User: The target is the CRISPR type III-B/RAMP module-associated protein Cmr5, from Pseudomonadota.

Target sequence: MATLEQQRAQDAWNKCAHYTKEHVNLAKGLPALIMNSGLMQVLAFCHEKGGANEKVAEDLRTWLSQRFNSVLKDPGFESMMESLMKTQSADYQAITAEAFAWLRWMRQMAAARVN

Starting antibody Fv, each chain numbered sequentially: VH: QVQLQESGAELVRPGASVKLSCKASGYTFTFFAMNWVKQRPGQGLEWIGNILIILDKTNYNQKFKDKATLTVDKSSNTAYIQLSSPTSEDSAVYYCTRLDYDRRYWGQGTTLTVSA VL: DIQLTQSPALMSASPGEKVTMTCSASSSVYYTYWYQQKPRSSPKPWIYLTSKLASGVPARFSGSGSGTSYSLTISSMEAEDAATYYCQQHDGDTRTFGGGTKLELK

Folding the sequences together gives this model.
């Protein structure tokens, strides 16, 4: 049985296989943006920017949807935003904490894999 | 269904400020940027700019930075473009459009004519 | 801002001919988007994310490219394909369009 930390690390490793240095740099910056502006604003920012920003954001949304499948059923941008808007404060805080935990592993795994 | 309903055709004199509107329905207005595009008769498409509503951030094509002002009214789900000091060069069809990463929606266009 | 240059500005094709038009970017972009526009109509989404066909677009259309060089191809021209085609980029803070390629039925 893999621990949650092991599952986060494995997901990050698998998803960063196609990352470039641009993806890695963007992923490294997301925690500070989330801390300053909140998860929903950062997801909207990445979606509007497109390109590497949206790829990293899509991977994060996919993980969050898997991890919180009862609340976040669809990882698509619009569906995720609608779900987050309706989420109770405790769930929103737990989802945000999970985003930070996953991004911590993405930083490590992408650095090891992308060089 | 997503709909972008633009205001009706406008005829204005040079120098008279004009404000065109675009009412959005069928989606959560604040989640998506609203874009404006200009097309003069027989010409191509020019991106004027957008407003990222949830971020309260506006981006302009440099060509239009001193010509156009983009605003929204969140309570009515309506986006606006205001054109300062219109000239004959501003006579065109103006589109509001949602240019999402993987989805595109266009209004029907508003024809603006600036008469001498 | 990223500039998009479409070539040719004008072209003709007979029914059944293969049609290829190009879109060149002044710097690398991640994806391109294509629109079809007929007279008196709004642009219609045609190709998104470089190679994916929008809903209702015939399978004879395809898109390809990477970096600074992109193309739209019609494997076999049909009369209804006569239109102006625009490419567009969606990277960074701007959304620029190419100047268009007008495709006429010969």
């Amino acid at each position: 049985m893999a621990t949650l930390e092991q599952q986060r690390a494995q997901d990050a490793w698998n998803k960063c296989a196609h990352y470039t240095k641009e993806h890695v740099n963007l992923a490294k910056g997301l925690p500070a943006l989330i801390m300053n502006s909140g998860l929903m604003q950062v997801l909207a920012f990445c979606h509007e920017k497109g390109g590497a920003n949206e790829k990293v954001a899509e991977d994060l949304r996919t993980w969050l949807s898997q991890r919180f499948n009862s609340v976040l059923k669809d990882p698509g941008f619009e569906s995720m935003m609608e779900s987050l808007m309706k989420t109770q404060s405790a769930d929103y805080q737990a989802i945000t904490a999970e985003a930070f935990a996953w991004l911590r592993w993405m930083r490590q795994m992408a650095a090891a894999r992308v060089n | 269904q997503v709909q972008l309903q633009e205001s009706g055709a406008e005829l204005v004199r040079p120098g008279a400020s004009v404000k065109l509107s675009c009412k959005a329905s069928g989606y959560t207005f604040t989640f998506f940027a609203m874009n404006w595009v200009k097309q003069r008769p027989g010409q191509g498409l020019e991106w004027i700019g957008n407003i990222l509503i949830i971020l309260d951030k506006t981006n302009y094509n440099q060509k239009f930075k001193d010509k156009a002002t983009l605003t929204v009214d969140k309570s009515s789900n309506t986006a606006y473009i205001q054109l300062s000091s219109p000239t004959s060069e501003d006579s065109a069809v103006y589109y509001c459009t949602r240019l999402d990463y993987d989805r595109r929606y266009w209004g029907q266009g508003t024809t603006l004519t600036v008469s001498a | 801002d990223i500039q998009l240059t479409q070539s040719p500005a004008l072209m003709s094709a007979s029914p059944g001919e293969k049609v290829t038009m190009t879109c060149s970017a002044s710097s690398s972009v991640y994806y391109t988007y294509w629109y079809q526009q007929k007279p008196r109509s709004s642009p219609k989404p045609w190709i998104y994310l470089t190679s994916k066909l929008a809903s209702g677009v015939p399978a004879r259309f395809s898109g390809s490219g990477s970096g600074t060089s992109y193309s739209l191809t019609i494997s076999s021209m049909e009369a209804e394909d006569a239109a102006t085609y625009y490419c567009q980029q969606h990277d960074g803070d701007t959304r620029t369009f190419g100047g268009g390629t007008k495709l006429e039925l010969k």

All structures and binding changes here are computed predictions, with no measurement to confirm them.

The first step combines H:F32L in the heavy chain with L:D93N and L:R95Y in the light chain. What happens?

Expert: H:Phe32 rests against target Phe77 and Glu78 (target residues carry no prefix), while L:Asp93 and L:Arg95 form salt bridges with Lys49 and Glu48, respectively. The calculation strongly disfavors the variant. No reliable pose emerges, plausibly because both charge pairs are removed.

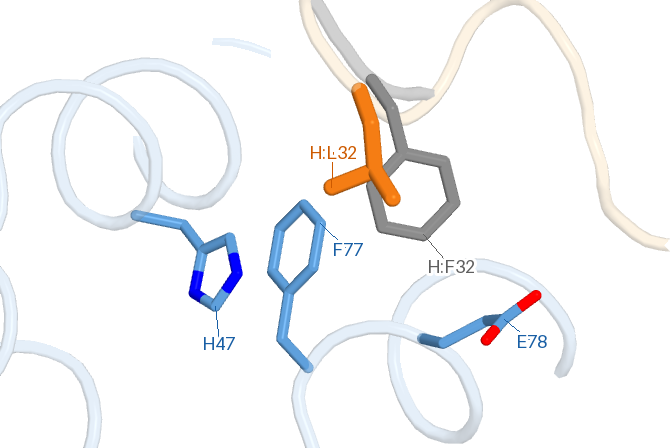
H:F32L overlaid on the earlier pose, with the old side chain gray, the new one orange, and target His47, Phe77 and Glu78 blue. The close-ups each come from a single predicted structure, whose polar contacts are dashed; only those that persist from model to model count as bonds in the text.

User: What about L:D93P alone?

Expert: The aspartate pairs with Lys49. Replacing it is heavily disfavored and leaves the pose uncertain. Proline removes the charge and may also distort the loop.

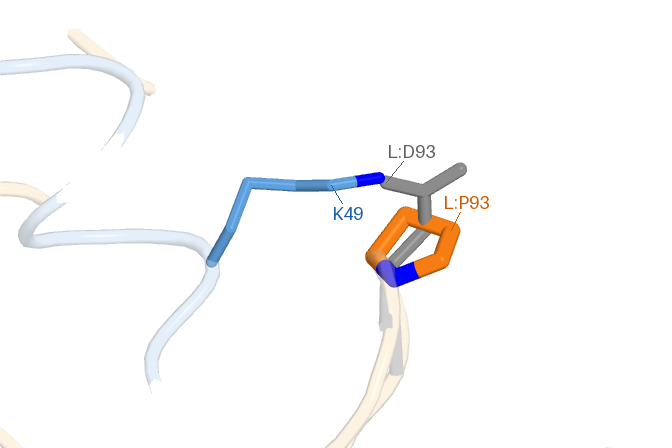
L:D93P near Lys49, overlaid on the earlier pose.

User: And H:D102Y with L:Y31D?

Expert: H:Asp102 grazes His47, and L:Tyr31 has no lasting contact. The pair is favored by the calculation and becomes the current lead. H:Tyr102 lies against His47 and Glu54, hydrogen-bonding to the latter, while L:Asp31 stays unengaged. A neutral ring may suit the acidic Glu54 better than aspartate does, though neither substitution is tested alone.

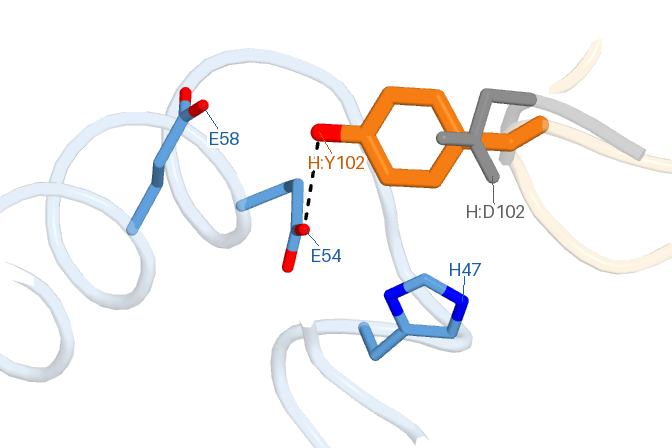
H:D102Y beside His47, Glu54 and Glu58.

User: How do H:N50H and H:Y102K fare?

Expert: H:Asn50 now only brushes Glu48, and H:Tyr102 covers His47 and Glu54. This step is sharply disfavored. Histidine remains marginal, and lysine finds no stable partner despite nearby glutamates, so the lost ring contacts may be responsible.

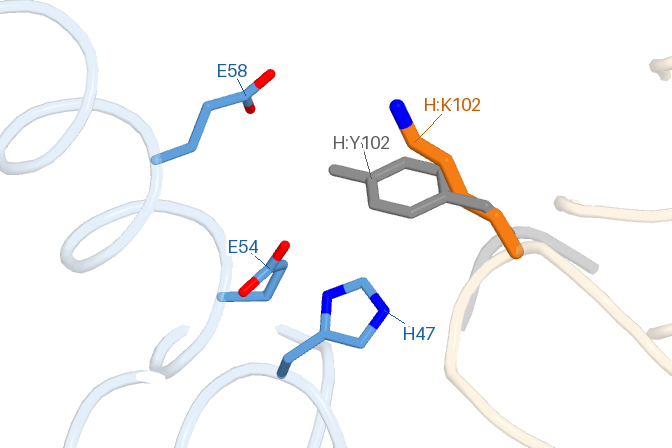
H:Y102K with His47, Glu54 and Glu58.

User: What about H:T28I, H:Y102I and L:D93K?

Expert: H:Thr28 skims Glu78, Glu82 and Met85, H:Tyr102 meets His47 and Glu54, and L:Asp93 pairs with Lys49. The calculation strongly disfavors the set and yields no dependable pose. Repulsion between the new lysine and Lys49 probably contributes.

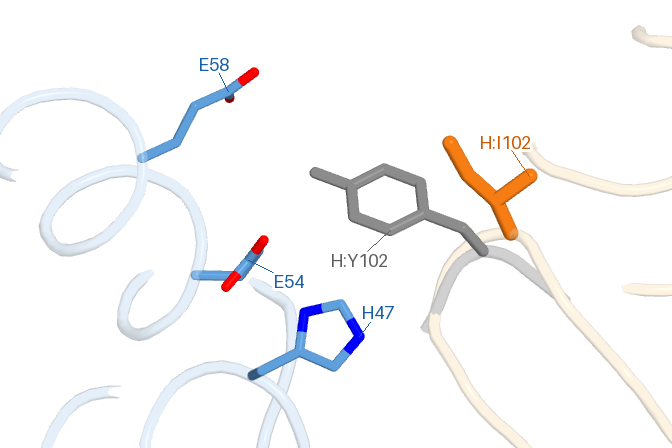
H:Y102I overlaid on the earlier pose, near His47, Glu54 and Glu58.

User: And H:Y101L?

Expert: The tyrosine lies over Gly50, Gly51 and Glu54. Leucine is favored and joins the current lead. It contacts His47, Gly50 and Glu54, suggesting that an aliphatic side chain can also fit against this glycine loop.

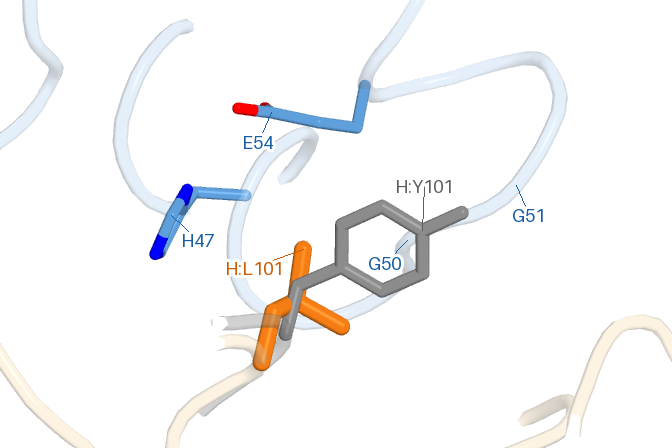
H:Y101L among His47, Gly50, Gly51 and Glu54.

User: What follows from H:A33N, L:H90T and L:G92Y?

Expert: H:Ala33 grazes Glu48, L:His90 hydrogen-bonds to that residue's backbone, and L:Gly92 brushes Lys49. The combination is disfavored by a wide margin, with no convincing placement. Threonine may be too short for the bond, and the two larger residues may crowd the site.

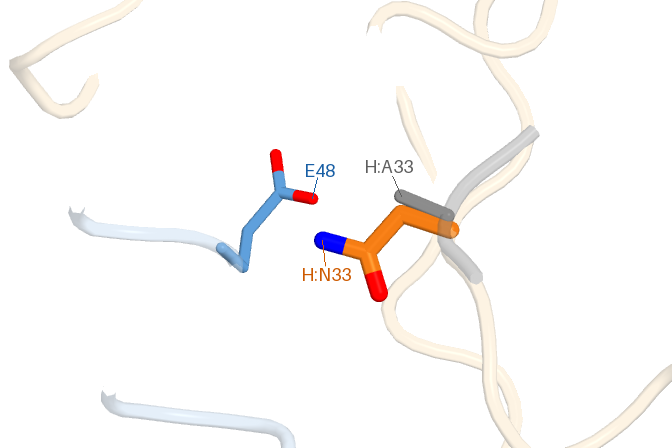
H:A33N near Glu48, overlaid on the earlier pose.

User: What does L:T32M do?

Expert: L:Thr32 has no persistent target contact. The calculation is essentially indifferent, so the current lead stays. Methionine makes no lasting contact either, which probably explains the tie.

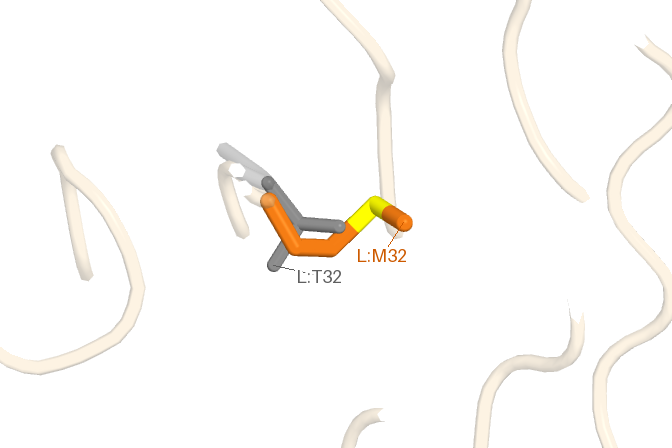
L:T32M, with no target residue close enough to draw.

User: How about H:Y27M, H:F31Y and L:Y30K?

Expert: H:Tyr27 skims Glu78, H:Phe31 nestles among Met40, Met81, Glu82 and Met85, and L:Tyr30 touches Gly51 and hydrogen-bonds to Glu22. Together the substitutions are heavily disfavored, and the pose is unresolved. A hydroxyl may be costly among the methionines, as may losing the light-chain ring.

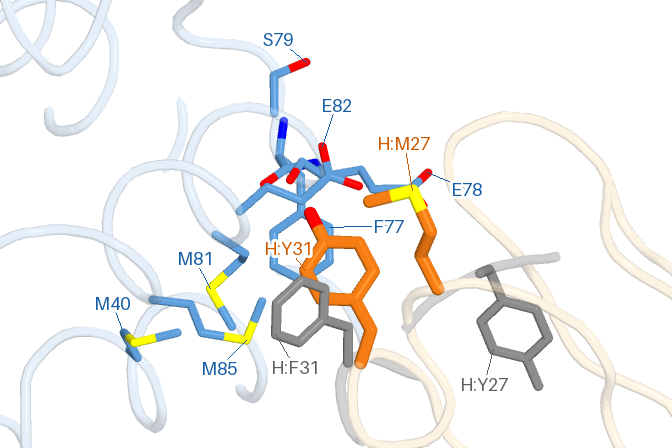
H:F31Y and H:Y27M overlaid on the earlier pose, near Met40, Glu78, Met81 and Met85.

User: And H:I54T with H:Y102H?

Expert: H:Ile54 presses against Met40 and Gln41, and H:Tyr102 against His47. The calculation strongly disfavors this pair. Threonine keeps only Gln41 and histidine disengages, so reduced packing at both sites is a likely cause.

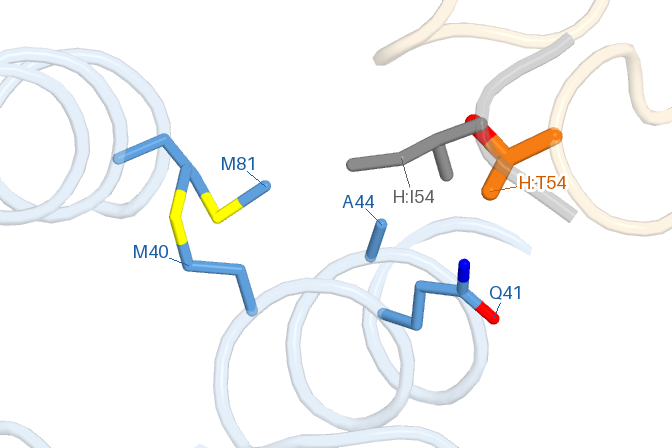
H:I54T with Met40, Gln41, Ala44 and Met81.

User: What about H:D100I?

Expert: H:Asp100 hydrogen-bonds to His47. This single substitution is sharply disfavored, leaving no trustworthy pose. Isoleucine cannot make that bond, and its branched shape may fit poorly.

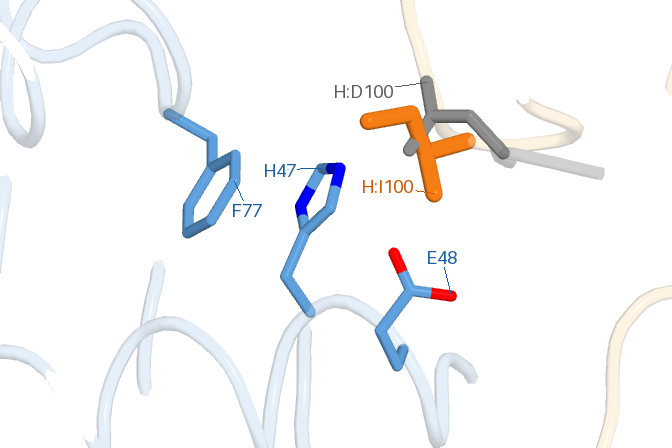
H:D100I near His47, Glu48 and Phe77.

User: How do H:I54M, H:L101Y and H:Y102D fare?

Expert: H:Ile54 meets Met40 and Gln41, H:Leu101 meets His47, Gly50 and Glu54, and H:Tyr102 meets His47. The step is neither favored nor disfavored and is not kept. Methionine adds Met81, tyrosine retains leucine's partners, and aspartate only grazes His47. Gains and losses may cancel, so H:Tyr102 appears dispensable in this combination.

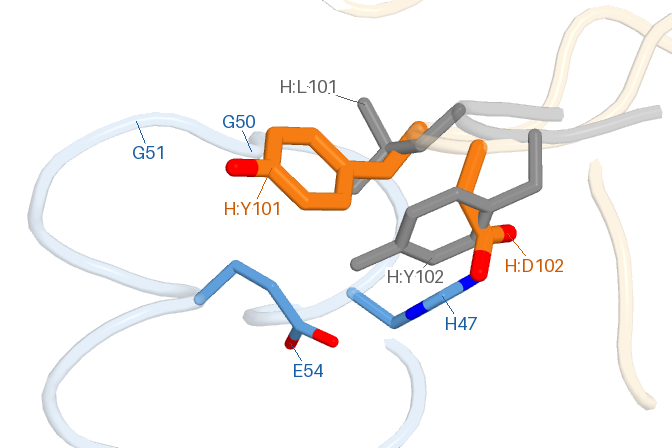
H:L101Y and H:Y102D beside His47, Gly50, Gly51 and Glu54.

User: And H:F32V, H:D100G and L:R95F?

Expert: H:Phe32 rests on Phe77 and Glu78, H:Asp100 bonds to His47, and L:Arg95 holds Glu48 by side chain and backbone. The calculation heavily disfavors the change. The antibody adopts a different pose, with all three new residues near Asn36, presumably because its former anchors are gone.

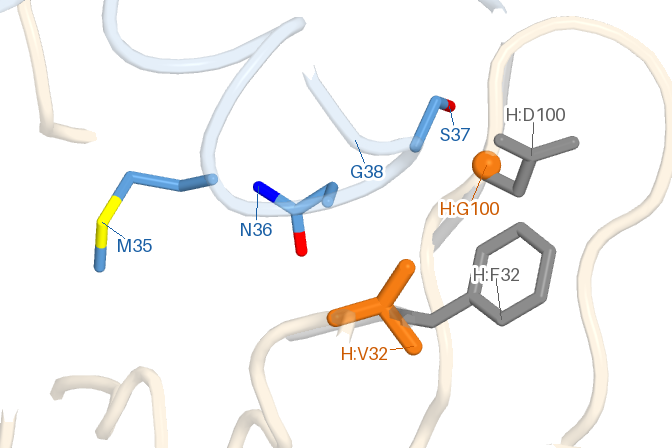
H:F32V and H:D100G near Asn36 and Ser37, with the earlier binder overlaid on the variant's pose.

User: What about H:I53P, H:T58I and H:L101Y?

Expert: Of the three old residues, only H:Leu101 steadily touches the target, at His47, Gly50 and Glu54. The calculation favors this step, and all three substitutions enter the current lead. Tyrosine covers Gly50, Gly51 and Glu54 and hydrogen-bonds to the Gly51 backbone. Elsewhere, H:Phe31 gains Phe77, while H:Ala33 and H:Asn50 engage Glu48. H:Pro53 and H:Ile58 make no lasting contact, but since leucine beats tyrosine in the earlier single substitution, they may help indirectly by shaping their loop.

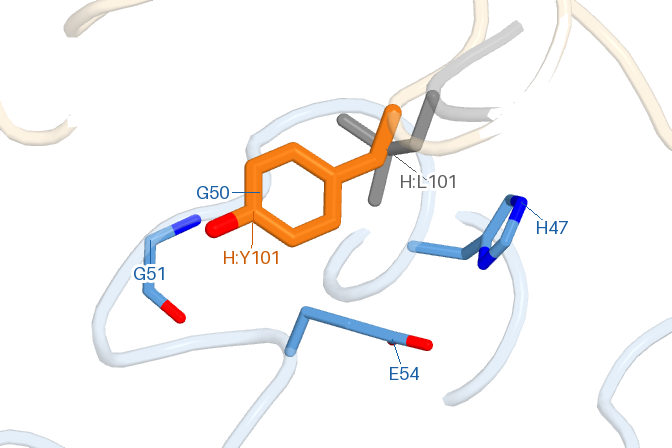
H:L101Y among His47, Gly50, Gly51 and Glu54.

User: How about H:Y27K, H:L55V and H:K57F?

Expert: H:Tyr27 brushes Glu78, H:Leu55 spans Gln41 and Phe45, and H:Lys57 leans on Phe45. The set is strongly disfavored. H:Phe57 keeps Phe45, but the shorter valine loses it, H:Lys27 is unengaged, and H:Ile54 slips off Met40. Thinner hydrophobic packing may outweigh contacts gained elsewhere.

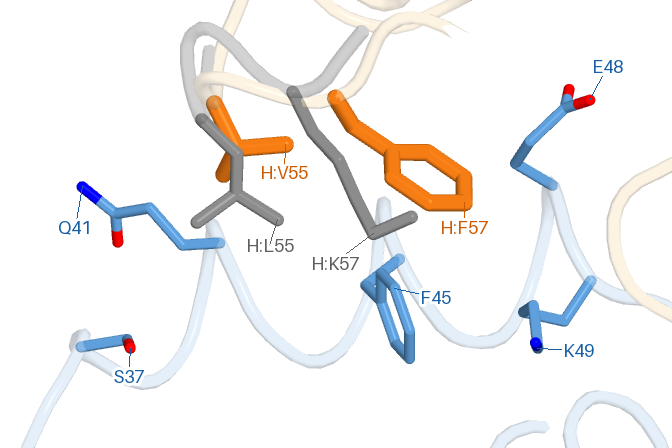
H:L55V and H:K57F near Gln41, Phe45, Glu48 and Lys49.

User: And H:I54L with L:G92Y?

Expert: H:Ile54 contacts Met40 and Gln41, while L:Gly92 skims Lys49. The pair is disfavored, though less severely than the previous step. Leucine loses Met40 and tyrosine finds no steady partner, hinting that shape matters at H:54 as well as hydrophobicity.

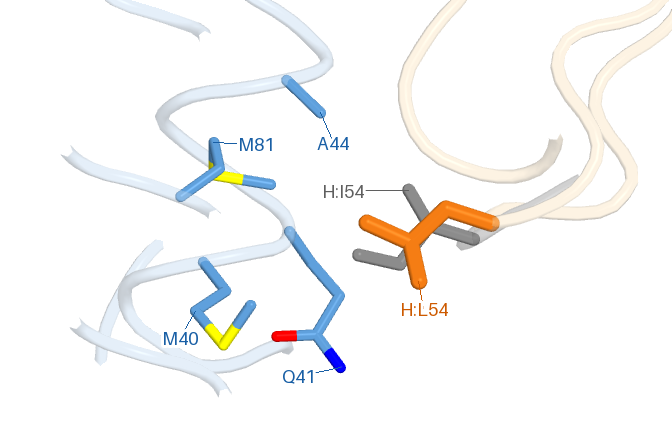
H:I54L with Met40, Gln41, Ala44 and Met81.

User: What happens with H:F32H, H:Y101T and L:R95H?

Expert: H:Phe32 meets Phe77 and Glu78, H:Tyr101 covers the glycine loop and Glu54, and L:Arg95 grips Glu48. The calculation disfavors this by a wide margin. H:His32 hydrogen-bonds to Glu78 and H:Thr101 to the His47 backbone, but L:His95 hardly reaches Glu48. Losing that salt bridge, and bringing H:Asp100 near the like-charged Glu78, may outweigh the new bonds.

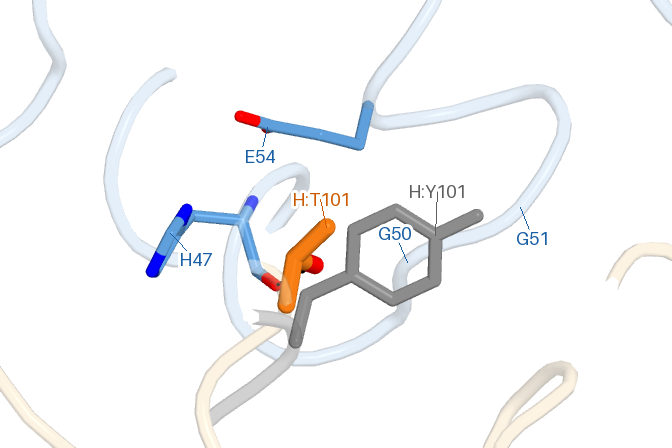
H:Y101T beside His47, Gly50, Gly51 and Glu54.

User: And H:F31W, H:L52F and L:D93H?

Expert: H:Phe31 sits among Met40, Phe77, Met81, Glu82 and Met85, H:Leu52 grazes Ala44, Phe45 and Glu48, and L:Asp93 pairs with Lys49. This variant is heavily disfavored. H:Phe52 settles against Ala44 and Glu48, but tryptophan loses Met40 and Phe77, and histidine loses Lys49. Those losses probably dominate.

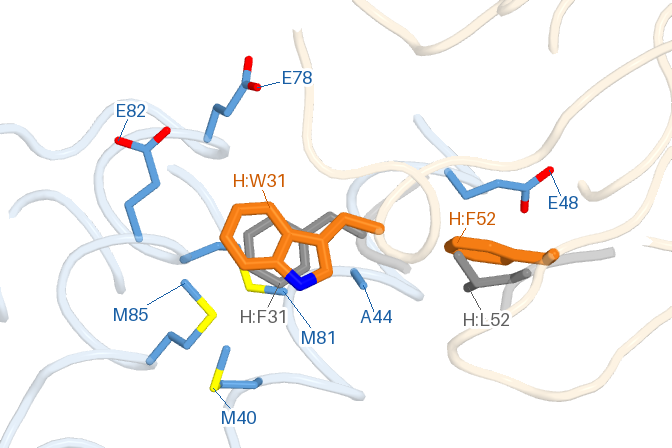
H:F31W and H:L52F near Met40, Ala44, Glu48, Met81 and Met85.

User: Which design comes out best, and what does this target want?

Expert: The best carries H:I53P, H:T58I, H:D102Y and L:Y31D, with H:101 back at tyrosine. The calculation strongly favors it over the start and models its interface with confidence.

Final sequence: VH: QVQLQESGAELVRPGASVKLSCKASGYTFTFFAMNWVKQRPGQGLEWIGNILPILDKINYNQKFKDKATLTVDKSSNTAYIQLSSPTSEDSAVYYCTRLDYYRRYWGQGTTLTVSA VL: DIQLTQSPALMSASPGEKVTMTCSASSSVYDTYWYQQKPRSSPKPWIYLTSKLASGVPARFSGSGSGTSYSLTISSMEAEDAATYYCQQHDGDTRTFGGGTKLELK

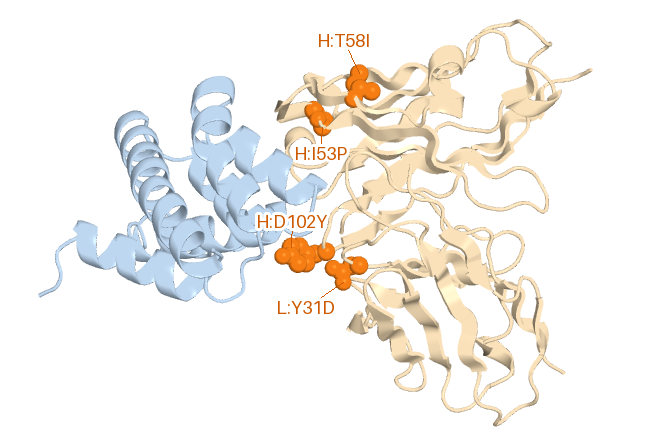
The final complex, with the target pale blue, the binder pale orange and side chains that differ from the start as orange spheres.

The predictions favor a polar center, with L:Asp93 opposite Lys49, L:Arg95, L:His90 and H:Asn50 around Glu48, and H:Asp100 near His47. Only the two aspartates are tested by single substitutions, so the case for the others is less direct.

Beside this center, they favor closely fitting nonpolar side chains: H:Phe31 in the methionine patch, H:Phe32 on Phe77, isoleucine or perhaps methionine at H:54 reaching Met40, and H:Leu55 reaching Phe45. Tyrosine or leucine at H:101 suits the glycine loop, depending on the surrounding sequence, and H:Tyr102 suits His47 and Glu54.

By these predictions, a design should avoid removing or reversing the charges facing Glu48 and Lys49, enlarging H:Phe31, or shortening the hydrophobic side chains at H:54 and H:55.